# Substitutions in a minibinder against nephrin

The target is an Ig-like C2-type domain of human nephrin.

Target sequence: PAQKLWIEGPPEGQKLRAGTRVRLVCLAIGGNPEPSLMWYKDSRTVTESRLPQESRRVHLGSVEKSGSTFSRELVLVTGPSDNQAKFTCKAGQLSASTQLA

Starting binder sequence: SDDEEFWGPFEDAEQAFNAAMYMLDAYEYVRNSEDEEERRRFRRDLRRFRRQARRFFRERGLPFEDEDDSDDEEAIVAEARRRARFLRRLLNQ

The two are predicted to dock like this:
Amino acid sequence: PAQKLWIEGPPEGQKLRAGTRVRLVCLAIGGNPEPSLMWYKDSRTVTESRLPQESRRVHLGSVEKSGSTFSRELVLVTGPSDNQAKFTCKAGQLSASTQLA
Amino acid sequence: SDDEEFWGPFEDAEQAFNAAMYMLDAYEYVRNSEDEEERRRFRRDLRRFRRQARRFFRERGLPFEDEDDSDDEEAIVAEARRRARFLRRLLNQ
């Protein structure tokens, strides 16, 4: 199982205007088999926008491996529903969260 | 944060396009929602988007046909979809 899990993204408390493209990256060290890096917005599983790729409001990347580190990005264009939203990444029993301002 | 500016006035085509795509994505989520508050909020935002998108096109002299004053949600969404297609073409030039 993964040994460490964290999120890289905008500093906590940084104000973001609506319409801003935000990139969140979930990172995990270790894990065999490969950790599932599941993204949640508040209590709902994040799903990728069904719009064409060049127009997607929400892009959910594939799990990528670099050495013993696994990562998965979540890119979104912020909107009214994202104000104060809590984003959580989970891998097995590990969890990390960040809140958009 | 109170980002009322998300639904306009729009400063450029990219902003208008992003708002349109957000609205279209939200519609797909909300159209079958049992949450009345969520649906009511969406309808309010949809009407604001229509008003501000029409203003944006008018102020910049952008051509657009088939404006319909129907308050029908599907009609307003259809207009938003057509405006998004136009904006995408414009942004790809």
């Amino acid at each position: 199982p993964a040994q460490k899990l964290w999120i890289e993204g905008p500093p906590e408390g940084q104000k973001l205007r609506a319409g801003t493209r935000v990139r969140l990256v979930c990172l995990a060290i270790g894990g065999n088999p490969e950790p599932s890096l599941m993204w949640y917005k508040d209590s709902r599983t994040v799903t990728e926008s069904r719009l064409p790729q060049e127009s997607r409001r929400v892009h959910l990347g594939s799990v990528e491996k670099s050495g013993s580190t696994f990562s998965r990005e979540l890119v979104l264009v912020t909107g009214p529903s994202d104000n104060q939203a809590k984003f959580t990444c989970k891998a097995g029993q590990l969890s990390a969260s960040t809140q958009l301002a | 944060s109170d980002d009322e500016e998300f639904w306009g006035p729009f400063e450029d085509a990219e902003q208008a396009f992003n708002a349109a795509m957000y609205m279209l994505d939200a519609y797909e989520y909300v159209r079958n929602s049992e949450d009345e508050e969520e649906r009511r909020r969406f309808r309010r935002d949809l009407r604001r988007f229509r008003r501000q998108a029409r203003r944006f096109f008018r102020e910049r002299g952008l051509p657009f046909e088939d404006e319909d004053d129907s308050d029908d949600e599907e009609a307003i969404v259809a207009e938003a979809r057509r405006r998004a297609r136009f904006l995408r073409r414009l942004l790809n030039q």

All structures and binding effects here are computed rather than measured, and may be mistaken.

## Mutant 1

The starting binder, which has no reliable docking position, receives p.Met21Glu + p.Glu36Arg + p.Ala84Ser, one per helix. Following these substitutions, it is predicted to bind as poorly as before. No interface emerges, and the starting design remains the parent sequence.

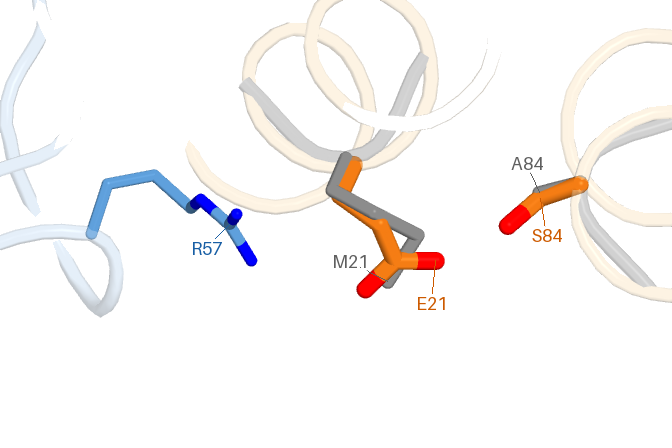
p.Met21Glu and p.Ala84Ser with target Arg57, the old binder overlaid on the new pose (old side chains gray, new orange, target blue). Dashes in these pictures mark polar contacts in a single prediction; some don't hold up in repeat predictions, and the text doesn't count them.

## Mutant 2

Still without defined contacts, the binder takes p.Asp3Glu + p.Phe6Tyr + p.Met21Gln in its N-terminal loop and first helix. These make it bind far better in the prediction, and it becomes the parent sequence.

Binder Tyr6 lies against target Leu16, Arg17, Ala18, Gly79 and Asn83, pairing backbones with Ala18 and hydrogen-bonding to the Gly79 backbone. The binder's Gln21 backbone bonds to target Arg57, while Glu3 grazes target Asn83. No single substitution can take the credit.

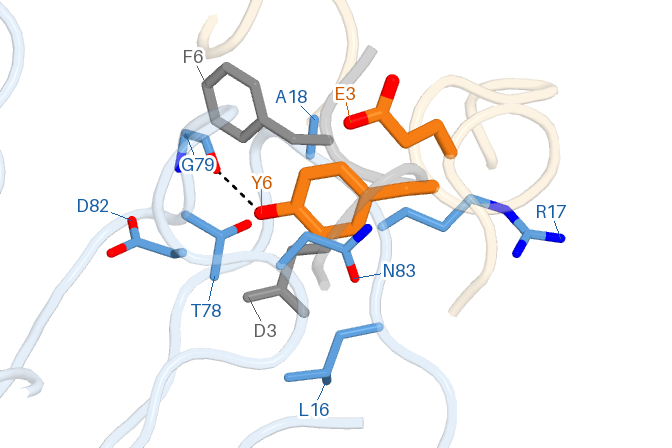
p.Phe6Tyr and p.Asp3Glu, overlaid on the new pose, with target Leu16, Arg17, Ala18, Gly79 and Asn83.

## Mutant 3

Consider p.Ala26Asn, at a first-helix alanine resting on target Gln53. It hurts predicted binding badly. The binder no longer docks convincingly, perhaps because asparagine is polar and a poor helix former.

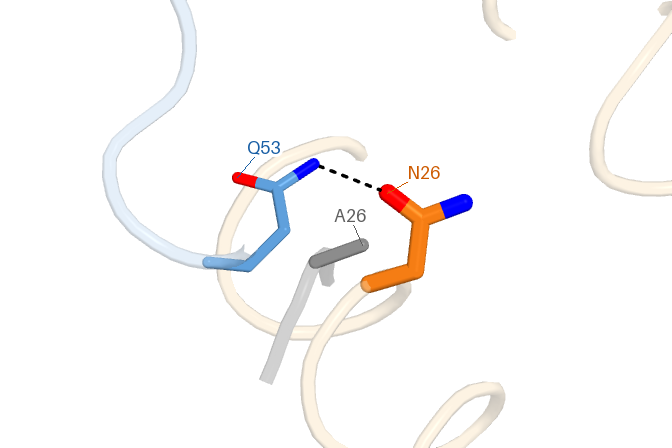
p.Ala26Asn beside target Gln53.

## Mutant 4

In p.Pro9Leu + p.Ala19Ser + p.Ala26Tyr, the outgoing proline's backbone bonds to target Arg17, Ala19 brushes target Gly19, and Ala26 meets target Gln53. Against the parent sequence, the prediction is far worse. Docking becomes uncertain, possibly in part because the loop loses proline's rigidity.

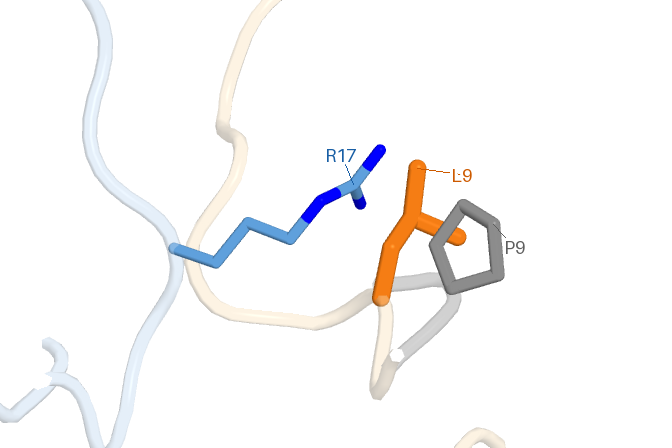
p.Pro9Leu beside target Arg17.

## Mutant 5

With p.Glu3Asp + p.Tyr6Phe + p.Ala20Ser, two loop residues revert: Glu3, near target Asn83, and Tyr6, bonded to target Ala18 and Gly79. Binder Ala20 has no lasting contact. The computed verdict is far worse. No dependable pose remains, and the contacts do not reveal which substitution is responsible.

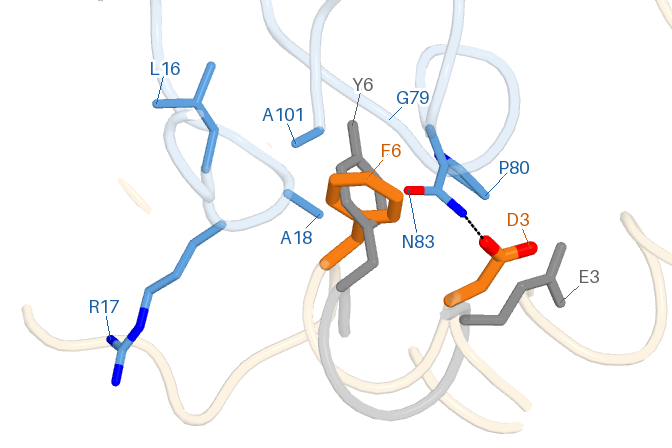
p.Tyr6Phe and p.Glu3Asp with target Leu16, Arg17, Ala18, Gly79 and Asn83.

## Mutant 6

The serine replaced in p.Ser1Trp hydrogen-bonds to the backbone of target Leu16 and Ala101 and, through its own backbone, to target Asn83 and Gln84. When tryptophan is introduced, the modelled complex is much weaker. The pose is lost, suggesting that an indole cannot fit this polar network.

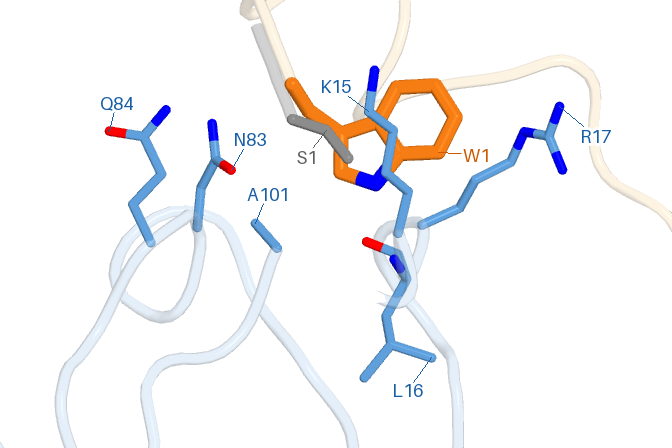
p.Ser1Trp with target Leu16, Asn83, Gln84 and Ala101.

## Mutant 7

Next comes p.Trp7Phe + p.Asp25Tyr + p.Ala26Gln. Binder Trp7 covers target Ala18 and Pro80, Asp25 forms salt bridges with target Arg56 and Arg57, and both Asp25 and Ala26 touch target Gln53. Following these substitutions, the binder is expected to bind far more weakly.

Phe7 keeps the tryptophan's partners and Gln26 moves to target Pro80, but Tyr25 retains only target Gln53. The lost salt bridges are the likeliest cause, though not isolated here.

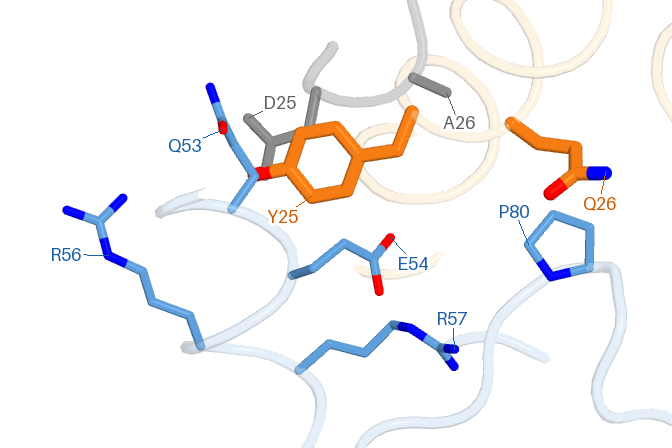
p.Asp25Tyr and p.Ala26Gln with target Gln53, Arg56, Arg57 and Pro80.

## Mutant 8

Before p.Gly8Leu + p.Gln15Ser + p.Ala26Tyr, the glycine skims target Arg17, the glutamine touches target Gly19 and bonds to Thr20, and the alanine meets target Gln53. The combination makes predicted binding much worse. No clear interface survives; serine may be too short to replace glutamine, although either bulky newcomer could also interfere.

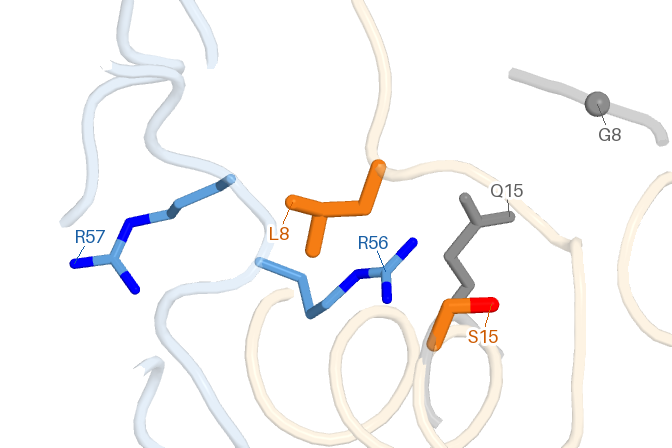
p.Gln15Ser and p.Gly8Leu, overlaid on the new pose, with target Arg56 and Arg57.

## Mutant 9

Take p.Tyr6Leu, which replaces the ring lying between target Leu16–Ala18 and Gly79. It severely hurts modelled binding. The binder finds no settled position, probably because branched leucine cannot reproduce a flat aromatic surface.

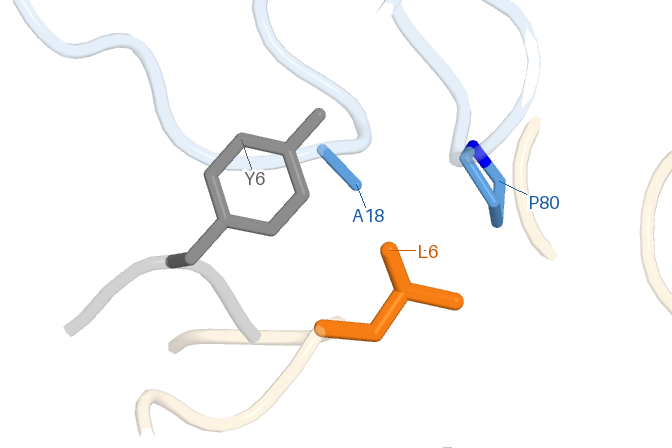
p.Tyr6Leu, overlaid on the new pose, with target Ala18 and Pro80.

## Mutant 10

The substitution p.Gln21Glu alters a residue whose backbone bonds to target Arg57. Relative to the parent sequence, predicted binding is slightly better, and Glu21 is carried forward. The contact is unchanged and no salt bridge appears, so the gain may reflect longer-range attraction to the target's arginines.

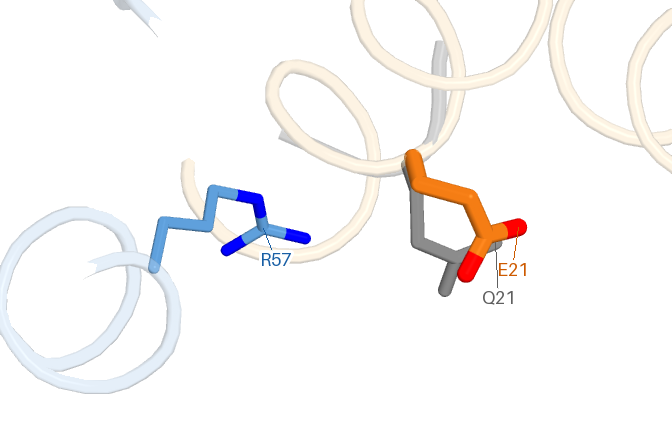
p.Gln21Glu beside target Arg57.

## Mutant 11

In p.Tyr6Trp + p.Ala26Glu + p.Gln52Leu, the tyrosine sits among target Leu16–Ala18, Gly79, Pro80 and Asn83, the alanine touches target Gln53, and the second-helix glutamine has no regular partner. The prediction comes out far worse.

The binder shifts: Trp6 occupies roughly the same site, Glu26 pairs with target Lys41 and Arg44, and binder Glu5 loses its salt bridge to target Lys15. The new contacts apparently fail to compensate for the displacement.

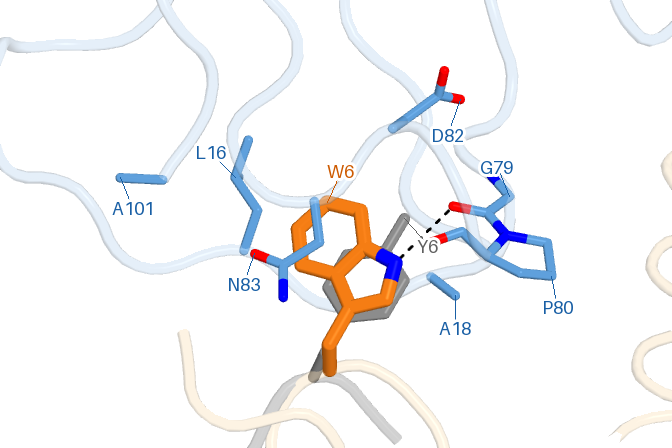
p.Tyr6Trp with target Leu16, Ala18, Gly79, Pro80, Asp82 and Asn83.

## Mutant 12

The set p.Gln15Glu + p.Glu21Tyr + p.Glu38Asp changes residues that respectively hydrogen-bond to target Thr20, bond through the backbone to target Arg57, and form a salt bridge with target Arg50. With these introduced, the computed complex is much weaker. There is no trustworthy pose from which to apportion blame.

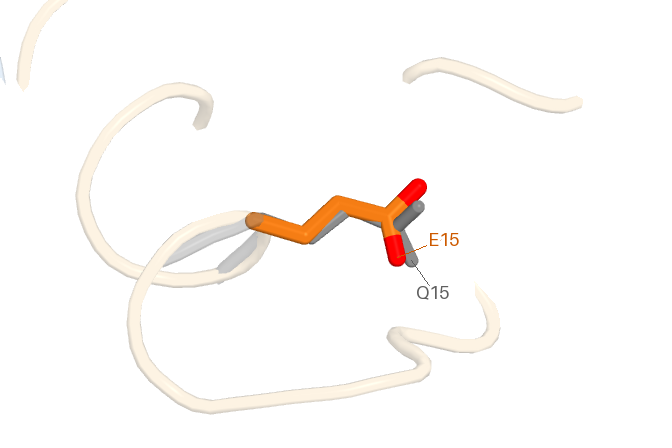
p.Gln15Glu, overlaid on the new pose, with no target residue near enough to draw.

## Mutant 13

Here p.Glu21Tyr stands alone, at the backbone contact with target Arg57. Following this substitution, the binder is predicted to bind far more weakly. Docking again becomes undefined, so it could account for the previous result by itself. Since neutral glutamine is tolerated, the ring's bulk probably matters more than the lost charge.

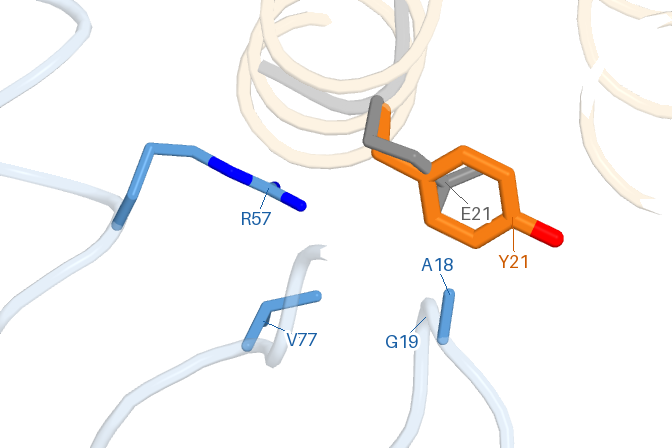
p.Glu21Tyr, overlaid on the new pose, with target Ala18, Gly19, Arg57 and Val77.

## Mutant 14

One face of the first helix receives p.Tyr22Gln + p.Ala26Tyr + p.Tyr29Trp. Binder Tyr22 spans target Gln53, Glu54, Arg57, Gly79 and Pro80; Ala26 meets target Gln53; Tyr29 covers target Leu51 and Pro52 and bonds to Arg50. The substitutions make modelled binding far worse. The pose dissolves, plausibly through losing Tyr22's broad packing, though every mutant carrying Tyr26 has fared badly.

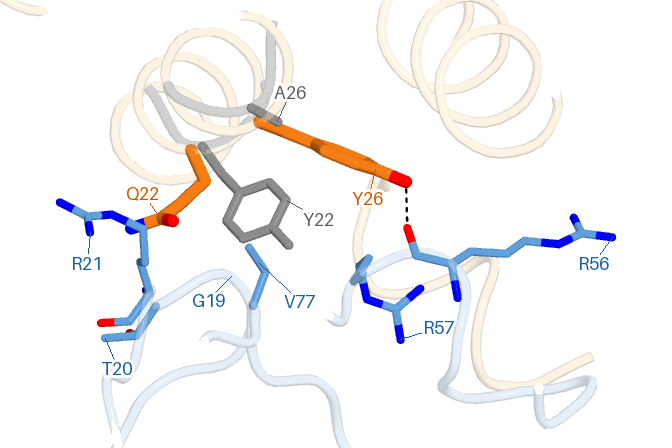
p.Tyr22Gln and p.Ala26Tyr, overlaid on the new pose, with target Gly19, Arg56, Arg57 and Val77.

## Mutant 15

Now consider p.Gln15Asn, shortening a side chain that touches target Arg17 and Gly19 and bonds to Thr20. It hurts predicted binding. Asn15 bonds instead to the backbone of target Ala18 and Gly19, while the binder's Glu5 salt bridge and Tyr29 hydrogen bond disappear. The shorter amide may pull the interface out of register.

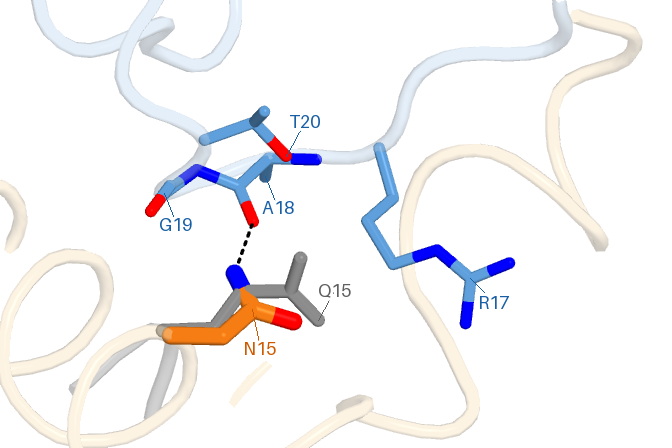
p.Gln15Asn with target Arg17, Ala18, Gly19 and Thr20.

## Mutant 16

In p.Glu3Asp + p.Tyr6Phe + p.Ala13Pro, the glutamate grazes target Asn83, the tyrosine bonds to target Ala18 and Gly79, and the alanine, early in the first helix, has no persistent contact. Compared with the parent sequence, predicted binding is better, and all three are kept.

Phe6 preserves the ring packing and backbone pairing, so the hydroxyl appears dispensable. Binder Gln15 now bonds to the target's Ala18 backbone. Pro13 stays off the target but may steady the helix start. Mutant 5 shares both reversions, so the difference presumably lies at binder position 13, 20 or 21.

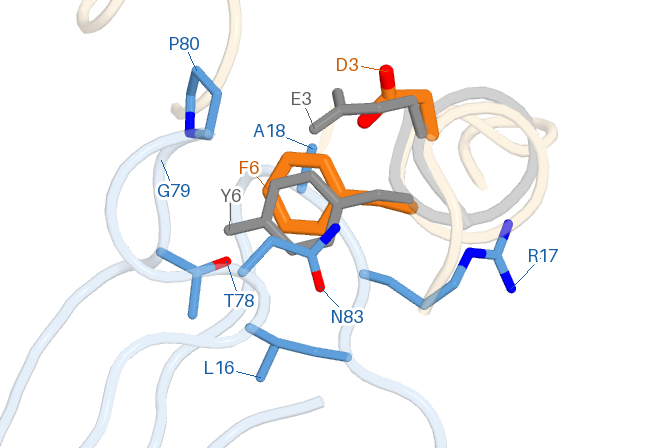
p.Tyr6Phe and p.Glu3Asp with target Leu16, Arg17, Ala18, Gly79, Pro80 and Asn83.

## Mutant 17

For p.Ala20Ser + p.Ala26Leu + p.Asp45Asn, binder Ala20 starts without a partner, Ala26 touches target Gln53, and Asp45 touches target Pro80. The computed verdict is little difference, and the parent sequence stays. Leu26 reaches both target residues while Asn45 lets go, so a gain and a loss may cancel.

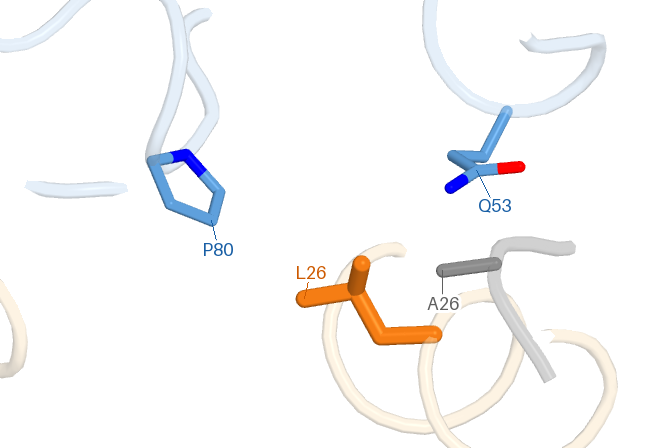
p.Ala26Leu with target Gln53 and Pro80.

## Mutant 18

The substitutions p.Gly8Trp + p.Gln15Thr + p.Tyr22Thr replace a glycine brushing target Arg17, a glutamine against target Ala18–Thr20, and a tyrosine spanning target Gln53, Arg57, Gly79 and Pro80. When they are introduced, the predicted complex is far weaker. No credible pose remains, perhaps because short, β-branched threonines sacrifice both reach and helix stability.

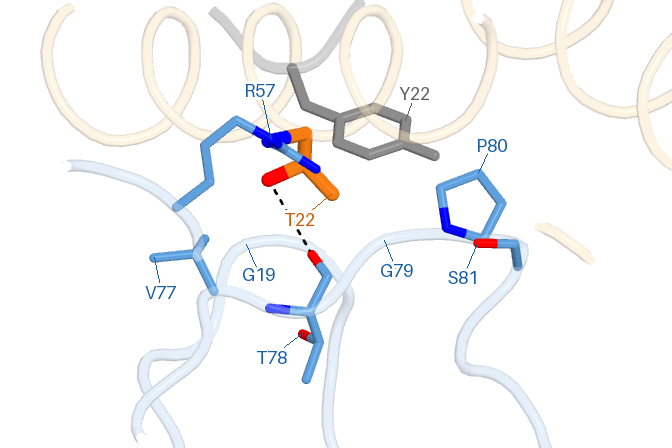
p.Tyr22Thr with target Arg57, Val77, Gly79 and Pro80.

## What the predictions favor

The best design is mutant 16: SDDEEFWGPFEDPEQAFNAAEYMLDAYEYVRNSEDEEERRRFRRDLRRFRRQARRFFRERGLPFEDEDDSDDEEAIVAEARRRARFLRRLLNQ

It docks confidently and is predicted to bind far better than the start, yet differs only by p.Ala13Pro + p.Met21Glu. Mutant 1 also carries Glu21, so either Pro13 matters or that mutant's other substitutions mask a benefit.

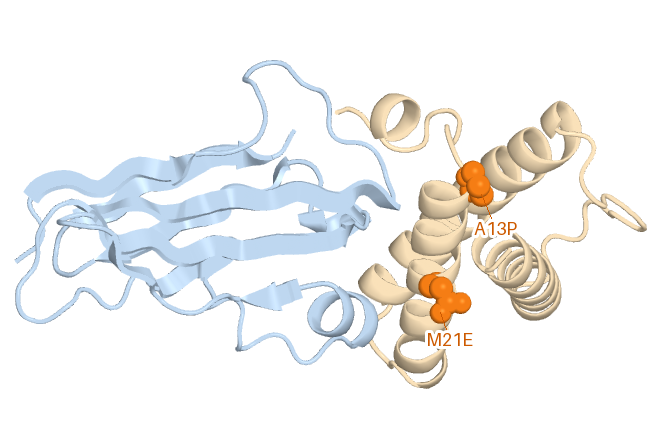
The final complex, with nephrin pale blue, the binder pale orange and side chains differing from the start as orange spheres.

The binder's N-terminal loop and first helix carry the interface. In the loop, the predictions favor a small polar Ser1 and phenylalanine or tyrosine at position 6, with Trp7 alongside over target Ala18 and Pro80. Along the helix, they favor glutamine's reach at 15, glutamate narrowly over glutamine at 21, and alanine or possibly leucine at 26. Pro13, tyrosines at 22 and 29, and Asp25 facing target Arg56 and Arg57 also look worth keeping, though that evidence comes from combined substitutions.

The predictions argue against tryptophan at binder position 1, leucine at 6, asparagine at 15 or 26, and tyrosine at 21.